Nanobody variants against an actinomycete ABFB domain

The nanobody covered a surface built from the target's C-terminal strand, the short helix preceding it, and neighbouring strands and loops. The target was an alpha-L-arabinofuranosidase B (ABFB) domain-containing protein from Actinomycetes, and the sequence used may be a single domain of it. All structures, and all verdicts on whether a mutation strengthened, weakened or preserved binding, were computed rather than measured.

Target sequence: MSPLRDSQFRIVPGLANSSGYVSFESVNYPGYYLRHYAYDGQLAANDGTATFAADATFKQVAGLADSSWVSFQSYNYPTRYLRHYDYLLRIDPISTATEKADATFRITS

Starting nanobody (VHH): EVQLVESGGGLVKPGGSLRLSCAASGFTFSDYSMAWFRQAPGKEREFVSAINRAGGTAYARSVKGRFTISRDNAKNSLYLQMNSLRAEDTAVYYCAAGTGILMSYSPRGYDYWGQGTLVTVSS

Co-folded model of the target and the binder:
Amino acid sequence: MSPLRDSQFRIVPGLANSSGYVSFESVNYPGYYLRHYAYDGQLAANDGTATFAADATFKQVAGLADSSWVSFQSYNYPTRYLRHYDYLLRIDPISTATEKADATFRITS
Amino acid sequence: EVQLVESGGGLVKPGGSLRLSCAASGFTFSDYSMAWFRQAPGKEREFVSAINRAGGTAYARSVKGRFTISRDNAKNSLYLQMNSLRAEDTAVYYCAAGTGILMSYSPRGYDYWGQGTLVTVSS
């Protein structure tokens, strides 16, 4: 759909679990969320299914490159984290220093 | 056309100070998160500092307490005050801009980049 790196999102309570988890809702397309699909990030409309909710839900954890920042662990694929990959977002296992930086964010107010 | 132009780099002795500036044009500056990255020879570009649209700041651990990021939306300018400089701060410093709600530790989280200004810390 639209390029994920250029999309504006709001952080909302996780669709699959509102306690300690978040989802990313599109500012420009209300009801559309960042979800993983075959490990790639995509912007898609919430279809109300448990699968969608799980795919769109992330646990906020200490940042992998800097613990005073945050990383987002996939709810249903907990060995994988949201990261930059080229001009896109996706979920991947994280091990190298470059991968840790790609998966480390700071939430802006 | 978007442009980011860094200035203020130069040669300075250890313990000294420099102030970097980044002049921005071609976009609505106040809508962007801004960041400084640096790259030493033979190394990957690394995060230094970022400031969001509301003025919230973040710093890499290696510079926290020594560097201060600031922005002046009226002048479309980003600044980095660098104090207590060390030899390991020697690098080309880059200004970057992004529109996401998340400030990124990764260069891949930023859409626009300057050409860099060289800072050399040497006795």

Numbering ran sequentially along each chain, with no antibody scheme applied. In the starting model, the binder's CDR3 lay along the C-terminal strand, with Ile101, Met103 and Tyr105 pairing backbone to backbone with target Thr108, Arg106 and Thr104. Further along the loop, Ser104, Ser106 and Arg108 met a polar patch formed by target His84 and Asp102. Binder Phe47 in the framework and Ala58 in CDR2 rested against target Trp69. Each variant was made from, and compared with, the best design up to that point, called the parent sequence.

1. A54S, in CDR2, left predicted binding essentially unchanged. Ala54 had only grazed target Ser109, and the serine found no lasting partner, so its hydroxyl appeared to add little at this edge of the site. The parent sequence was kept.

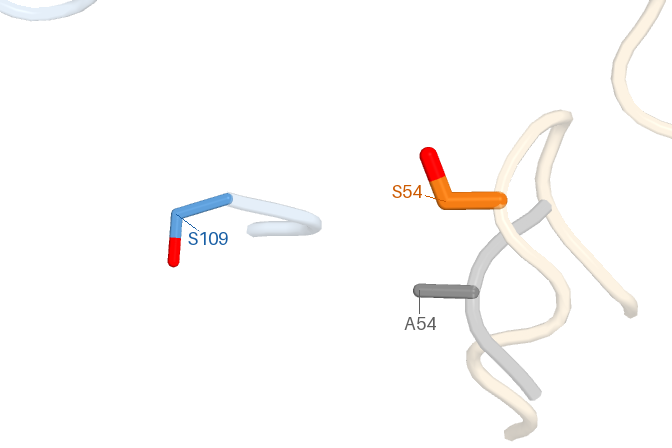
A54S beside target Ser109, with the old side chain in gray, the new one in orange and the target in blue. Dashes in these pictures mark polar contacts in a single prediction; some don't hold up in repeat predictions, and the text doesn't count them.

2. I101N with R108Q, both in CDR3, gave a large predicted loss. Ile101 had lain against target Phe9, Arg10 and Ile11, while binder Arg108 had formed a salt bridge with target Asp102. The variant could not be placed reliably, leaving its contacts unknown. Removing either the hydrophobic side chain or the positive charge could have been costly, and the pair did not separate these effects.

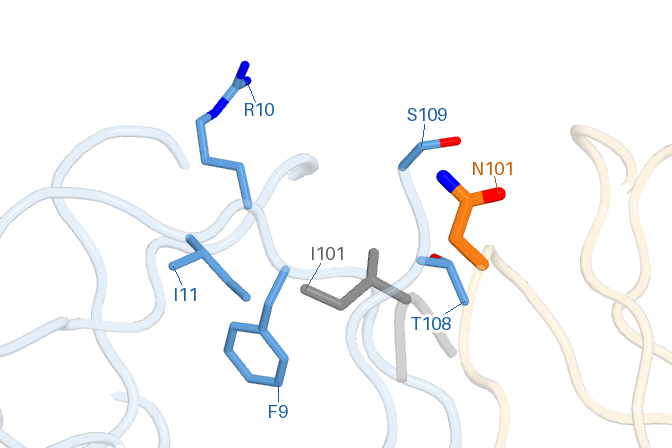
I101N, with the variant superimposed on the parent's pose, near target Phe9, Arg10, Ile11 and Thr108.

3. The CDR2 mutation A58D was predicted to bind about as tightly as the parent sequence and was not retained. Aspartate kept alanine's contacts with target Trp69 and Arg106 and added a salt bridge to that arginine. Binder Met103, however, lost contact with target Trp69. That loss, or the cost of stripping water from a carboxylate, may have offset the new ion pair.

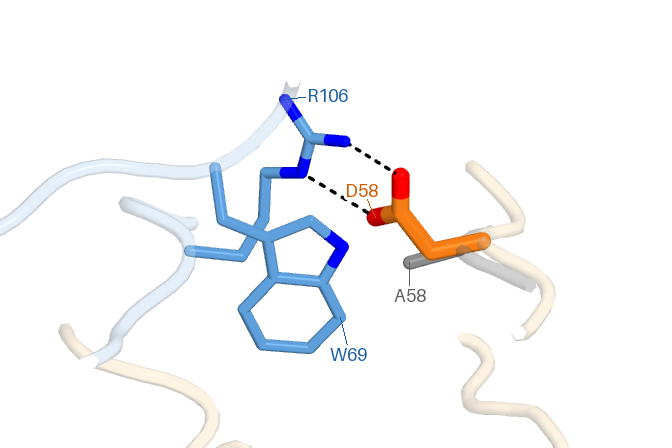
A58D with target Trp69 and Arg106.

4. R108S alone was predicted to bind more weakly. The binder's arginine had leaned on target His84 and paired with Asp102, and no dependable pose emerged for the serine variant. A short, neutral side chain cannot supply that salt bridge, which offered a likely reason for the loss.

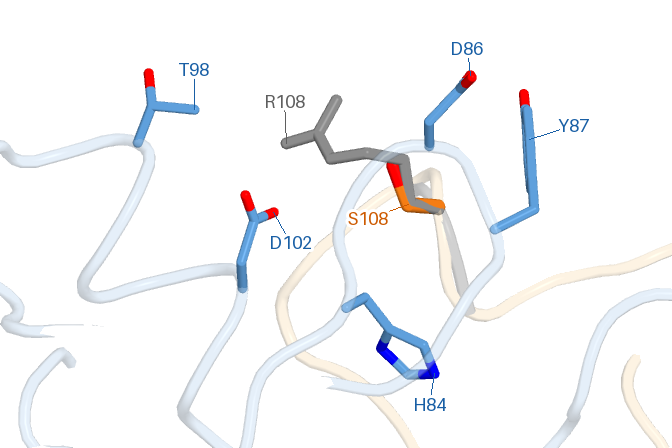
R108S with target His84, Asp86, Tyr87, Thr98 and Asp102.

5. S33I in CDR1 and T99L in CDR3 together produced a predicted gain. Binder position 33 only brushed target Thr108, before and after. Thr99 had lacked a stable contact, whereas Leu99 sat against target Ser7 and made a backbone hydrogen bond to it. Although the visible change was at position 99, neither mutation could be credited separately. Both entered the parent sequence.

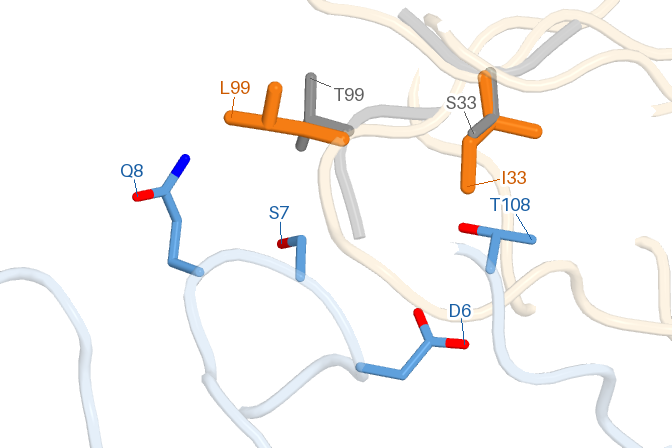
T99L and S33I with target Asp6, Ser7, Gln8 and Thr108.

6. With G98V in CDR3, the nanobody was predicted to bind more tightly, and the mutation was carried forward. Glycine had made no persistent contact, valine just reached target Ser7, and binder Leu99 stopped packing against that serine. These contacts did not explain the gain. One possibility was that a branched residue in place of flexible glycine steadied the base of the loop.

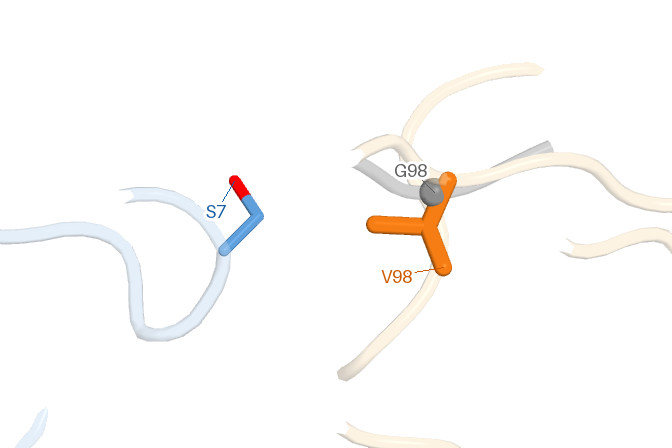
G98V beside target Ser7.

7. G109S, in CDR3, brought a large predicted loss. Gly109 had scarcely met target His84, whereas the serine pressed against it and formed a hydrogen bond. Binder Ser104 meanwhile lost its own hydrogen bond to that histidine. New packing of binder Ser104 on target Phe105, and of binder Arg108 on target Tyr87, did not compensate. The added side chain seemed to disturb a better arrangement around the histidine.

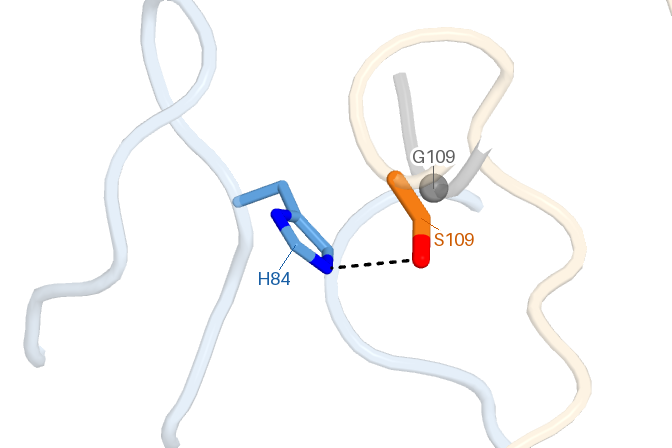
G109S beside target His84.

8. The CDR3 pair G100D and R108P was predicted to bind far more weakly. Binder position 100 remained marginal, with aspartate skimming target Ser7 and Phe9. Pro108 touched target His84 and Tyr87 but lost the salt bridge to Asp102, and the hydrogen bond from binder Ser104 to target His84 also disappeared. The missing charge fitted the R108S result, although proline's rigidity or the replacement of glycine could also have contributed.

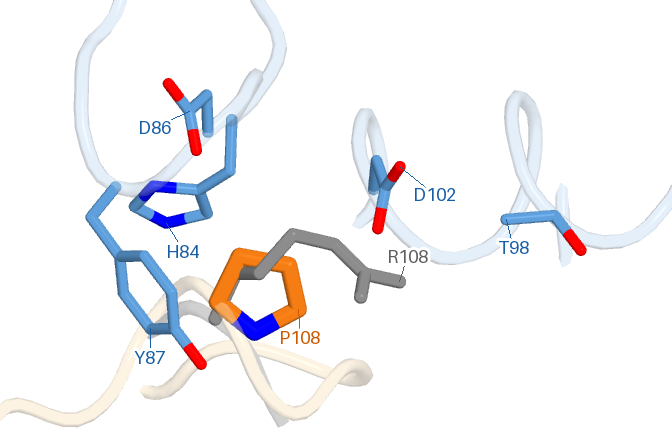
R108P with target His84, Asp86, Tyr87, Thr98 and Asp102.

9. Combining A58Y with L99R yielded neither a predicted gain nor a loss, so the parent sequence stood. Tyr58 kept alanine's contact with target Arg106 but gave up Trp69. Arg99 preserved the backbone hydrogen bond to target Ser7, suggesting that this bond depended little on the binder's side chain.

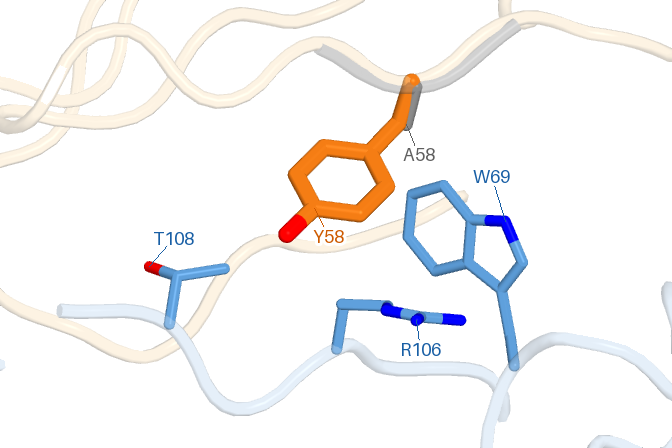
A58Y with target Trp69, Arg106 and Thr108.

10. Predicted binding held steady with Y105L in CDR3, which was not adopted. Leucine gave up tyrosine's packing against target Ala65 and Asp66, along with a hydrogen bond to Asp66. It still contacted target Trp69, Ala101 and Thr104 and kept the backbone pairing with Thr104. That hydrophobic and main-chain contact was apparently sufficient in this background.

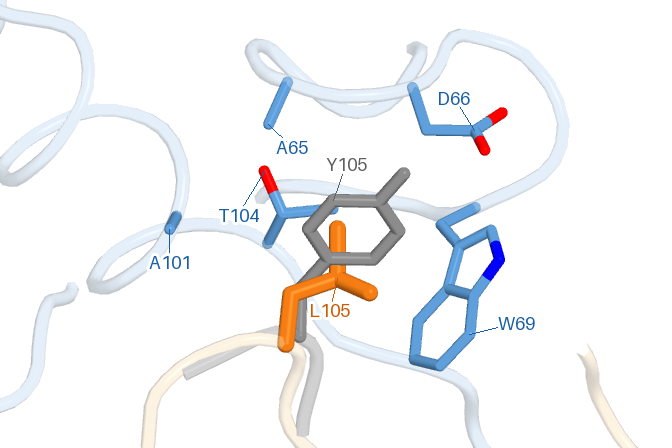
Y105L with target Ala65, Asp66, Trp69, Ala101 and Thr104.

11. A large predicted loss followed S106V in CDR3. Serine had nestled against target Ala101 and Asp102 and hydrogen-bonded to the aspartate. Valine kept the packing and also reached target His84, but the hydrogen bond was gone. Placing methyl groups where a hydroxyl had partnered an acidic residue probably cost more than the extra packing returned.

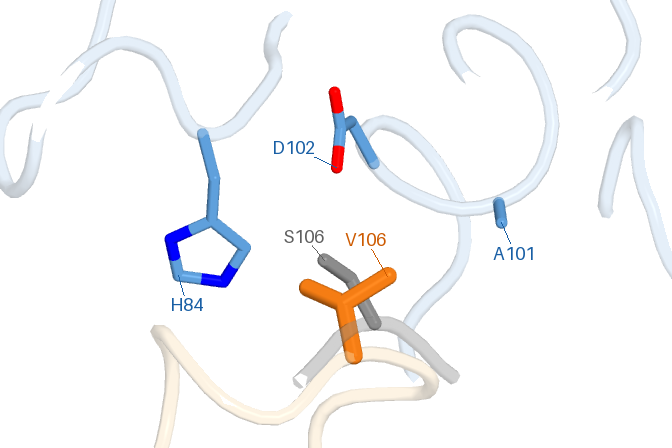
S106V with target His84, Ala101 and Asp102.

12. The CDR3 variant L102Y was predicted to bind more weakly. Leucine had fitted against target Phe105 and Ile107. Tyrosine kept the latter contact but exchanged target Phe105 for Phe24, and neighbouring binder Ile101 lost touch with target Arg10. This hydrophobic spot seemed less suited to a long ring with a polar tip.

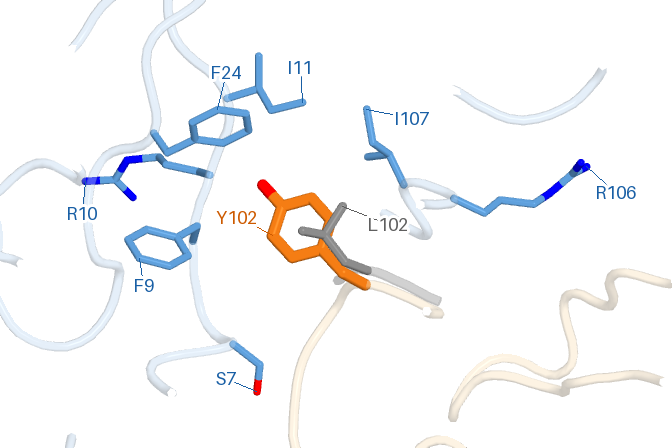
L102Y with target residues including Phe9, Arg10, Phe24 and Ile107.

13. R108K made no appreciable difference to predicted binding, and arginine stayed in the parent sequence. Lysine reproduced the packing against target His84 and Asp102 and the salt bridge to Asp102, although it came near the like charge of target Arg83. Set beside the serine, glutamine and proline variants, this pointed to positive charge as the main requirement here.

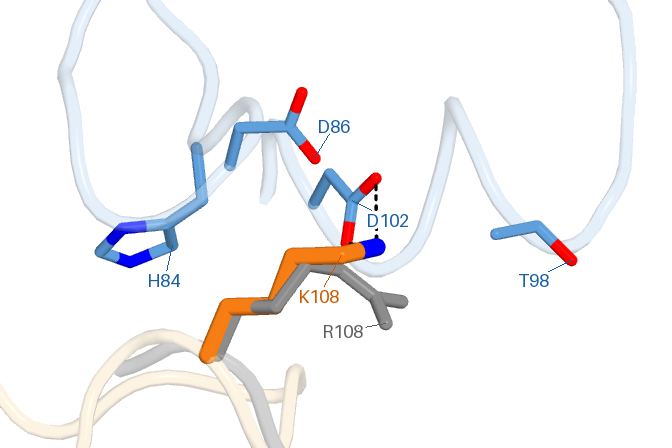
R108K with target His84, Asp86, Thr98 and Asp102.

14. N52S, in CDR2, gave a predicted gain and joined the parent sequence. Serine lay against target Thr108, as asparagine had. Binder Ile101 gained packing on that threonine and lost it on target Arg10, while binder Ala58 lost contact with target Arg106. The smaller side chain may have let the loops settle differently around the strand's end, but the contacts gave no clear cause.

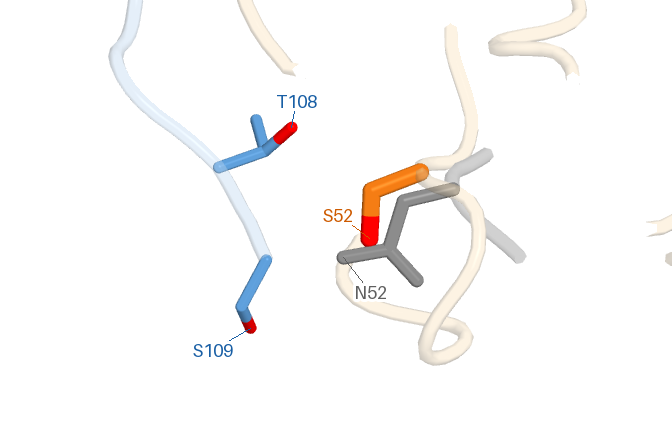
N52S with target Thr108 and Ser109.

15. Together, M103L and Y105L in CDR3 led to a predicted loss. Leu103 retained methionine's contacts with target Trp69, Arg106 and Thr108. Leu105 kept target Trp69 and Thr104 but lost Ala65, Asp66 and Ala101. The backbone pairing survived, and binder Asp111 gained a salt bridge to target Arg5. Since Y105L alone had been neutral in an earlier parent sequence, suspicion fell on M103L or the combination.

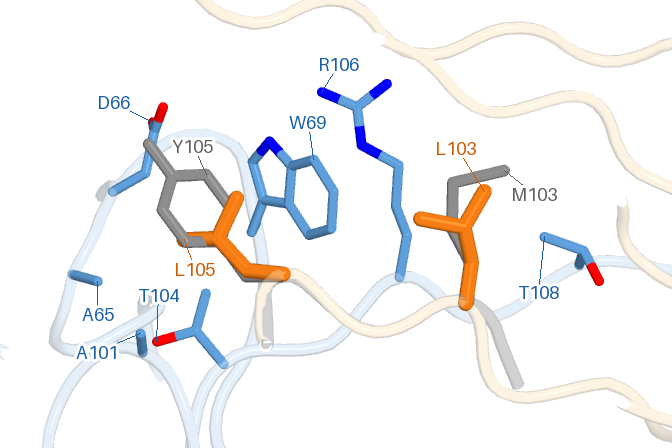
Y105L and M103L with target residues including Asp66, Trp69, Thr104 and Arg106.

16. With A58L, the nanobody was predicted to bind more weakly. Alanine had touched target Trp69, and leucine added Arg106, while binder Leu102 picked up target Phe24. The added contacts did not account for the loss. Nor was size alone a convincing reason, since tyrosine had been tolerated here alongside L99R in an earlier parent sequence.

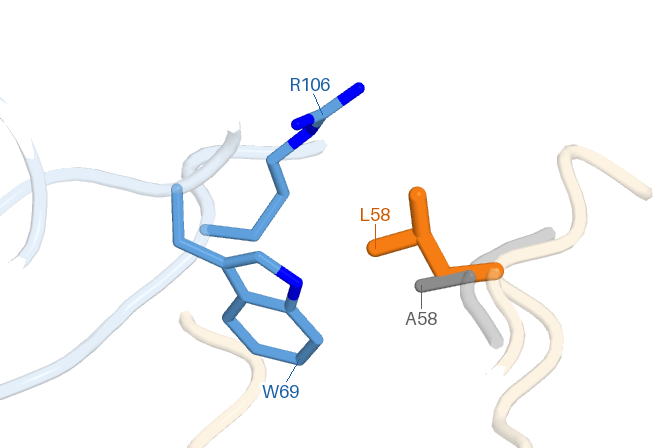
A58L with target Trp69 and Arg106.

17. L99T, which restored the starting residue, left predicted binding about level, and leucine was kept. Leu99 had by then rested against target Gln8, whereas threonine only grazed Ser7. The leucine thus seemed dispensable in this background, raising the possibility that S33I had contributed to the gain in variant 5.

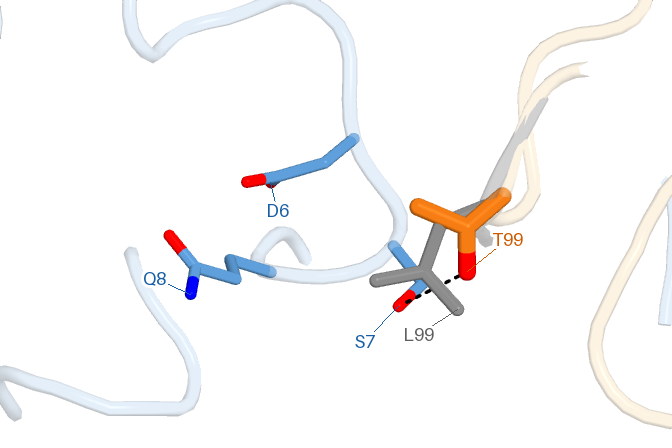
L99T with target Asp6, Ser7 and Gln8.

The best design overall was variant 14, carrying S33I, N52S, G98V and T99L. It was predicted to bind far more tightly than the starting nanobody, and its interface was modelled with confidence.

Final sequence: EVQLVESGGGLVKPGGSLRLSCAASGFTFSDYIMAWFRQAPGKEREFVSAISRAGGTAYARSVKGRFTISRDNAKNSLYLQMNSLRAEDTAVYYCAAVLGILMSYSPRGYDYWGQGTLVTVSS

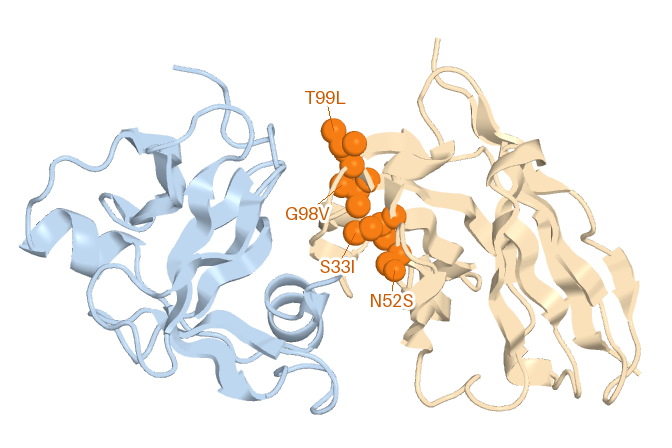
The final complex, with the target in pale blue, the binder in pale orange and side chains that differ from the start as orange spheres.

Against this target, the predictions favored a CDR3 that paired its backbone with the C-terminal strand through binder positions 101, 103 and 105 and presented hydrophobic side chains along it. The preferred set was Ile101, Leu102 and Met103, with tyrosine at 105 or, while Met103 was present, leucine. Around this core, binder Phe47 and Ala58 covered target Trp69, binder Arg61 engaged target Asp66 and Ser67, and binder Glu44 bonded to target Thr98, although the framework positions were never varied.

At the target's His84 and Asp102 patch, the predictions favored a binder with serine at 106, arginine or lysine at 108, and glycine at 109, leaving Ser104 bonded to the histidine. Toward the rim, they favored binder Ser52, Val98 and the Ile33 introduced with Leu99, while position 99 itself was permissive. The binder changes to avoid were a neutral residue at 108, valine at 106, serine at 109, tyrosine at 102, leucine at 58 and paired leucines at 103 and 105. Several of these added contacts, so preserving the existing polar partnerships appeared to matter more than touching more of the target.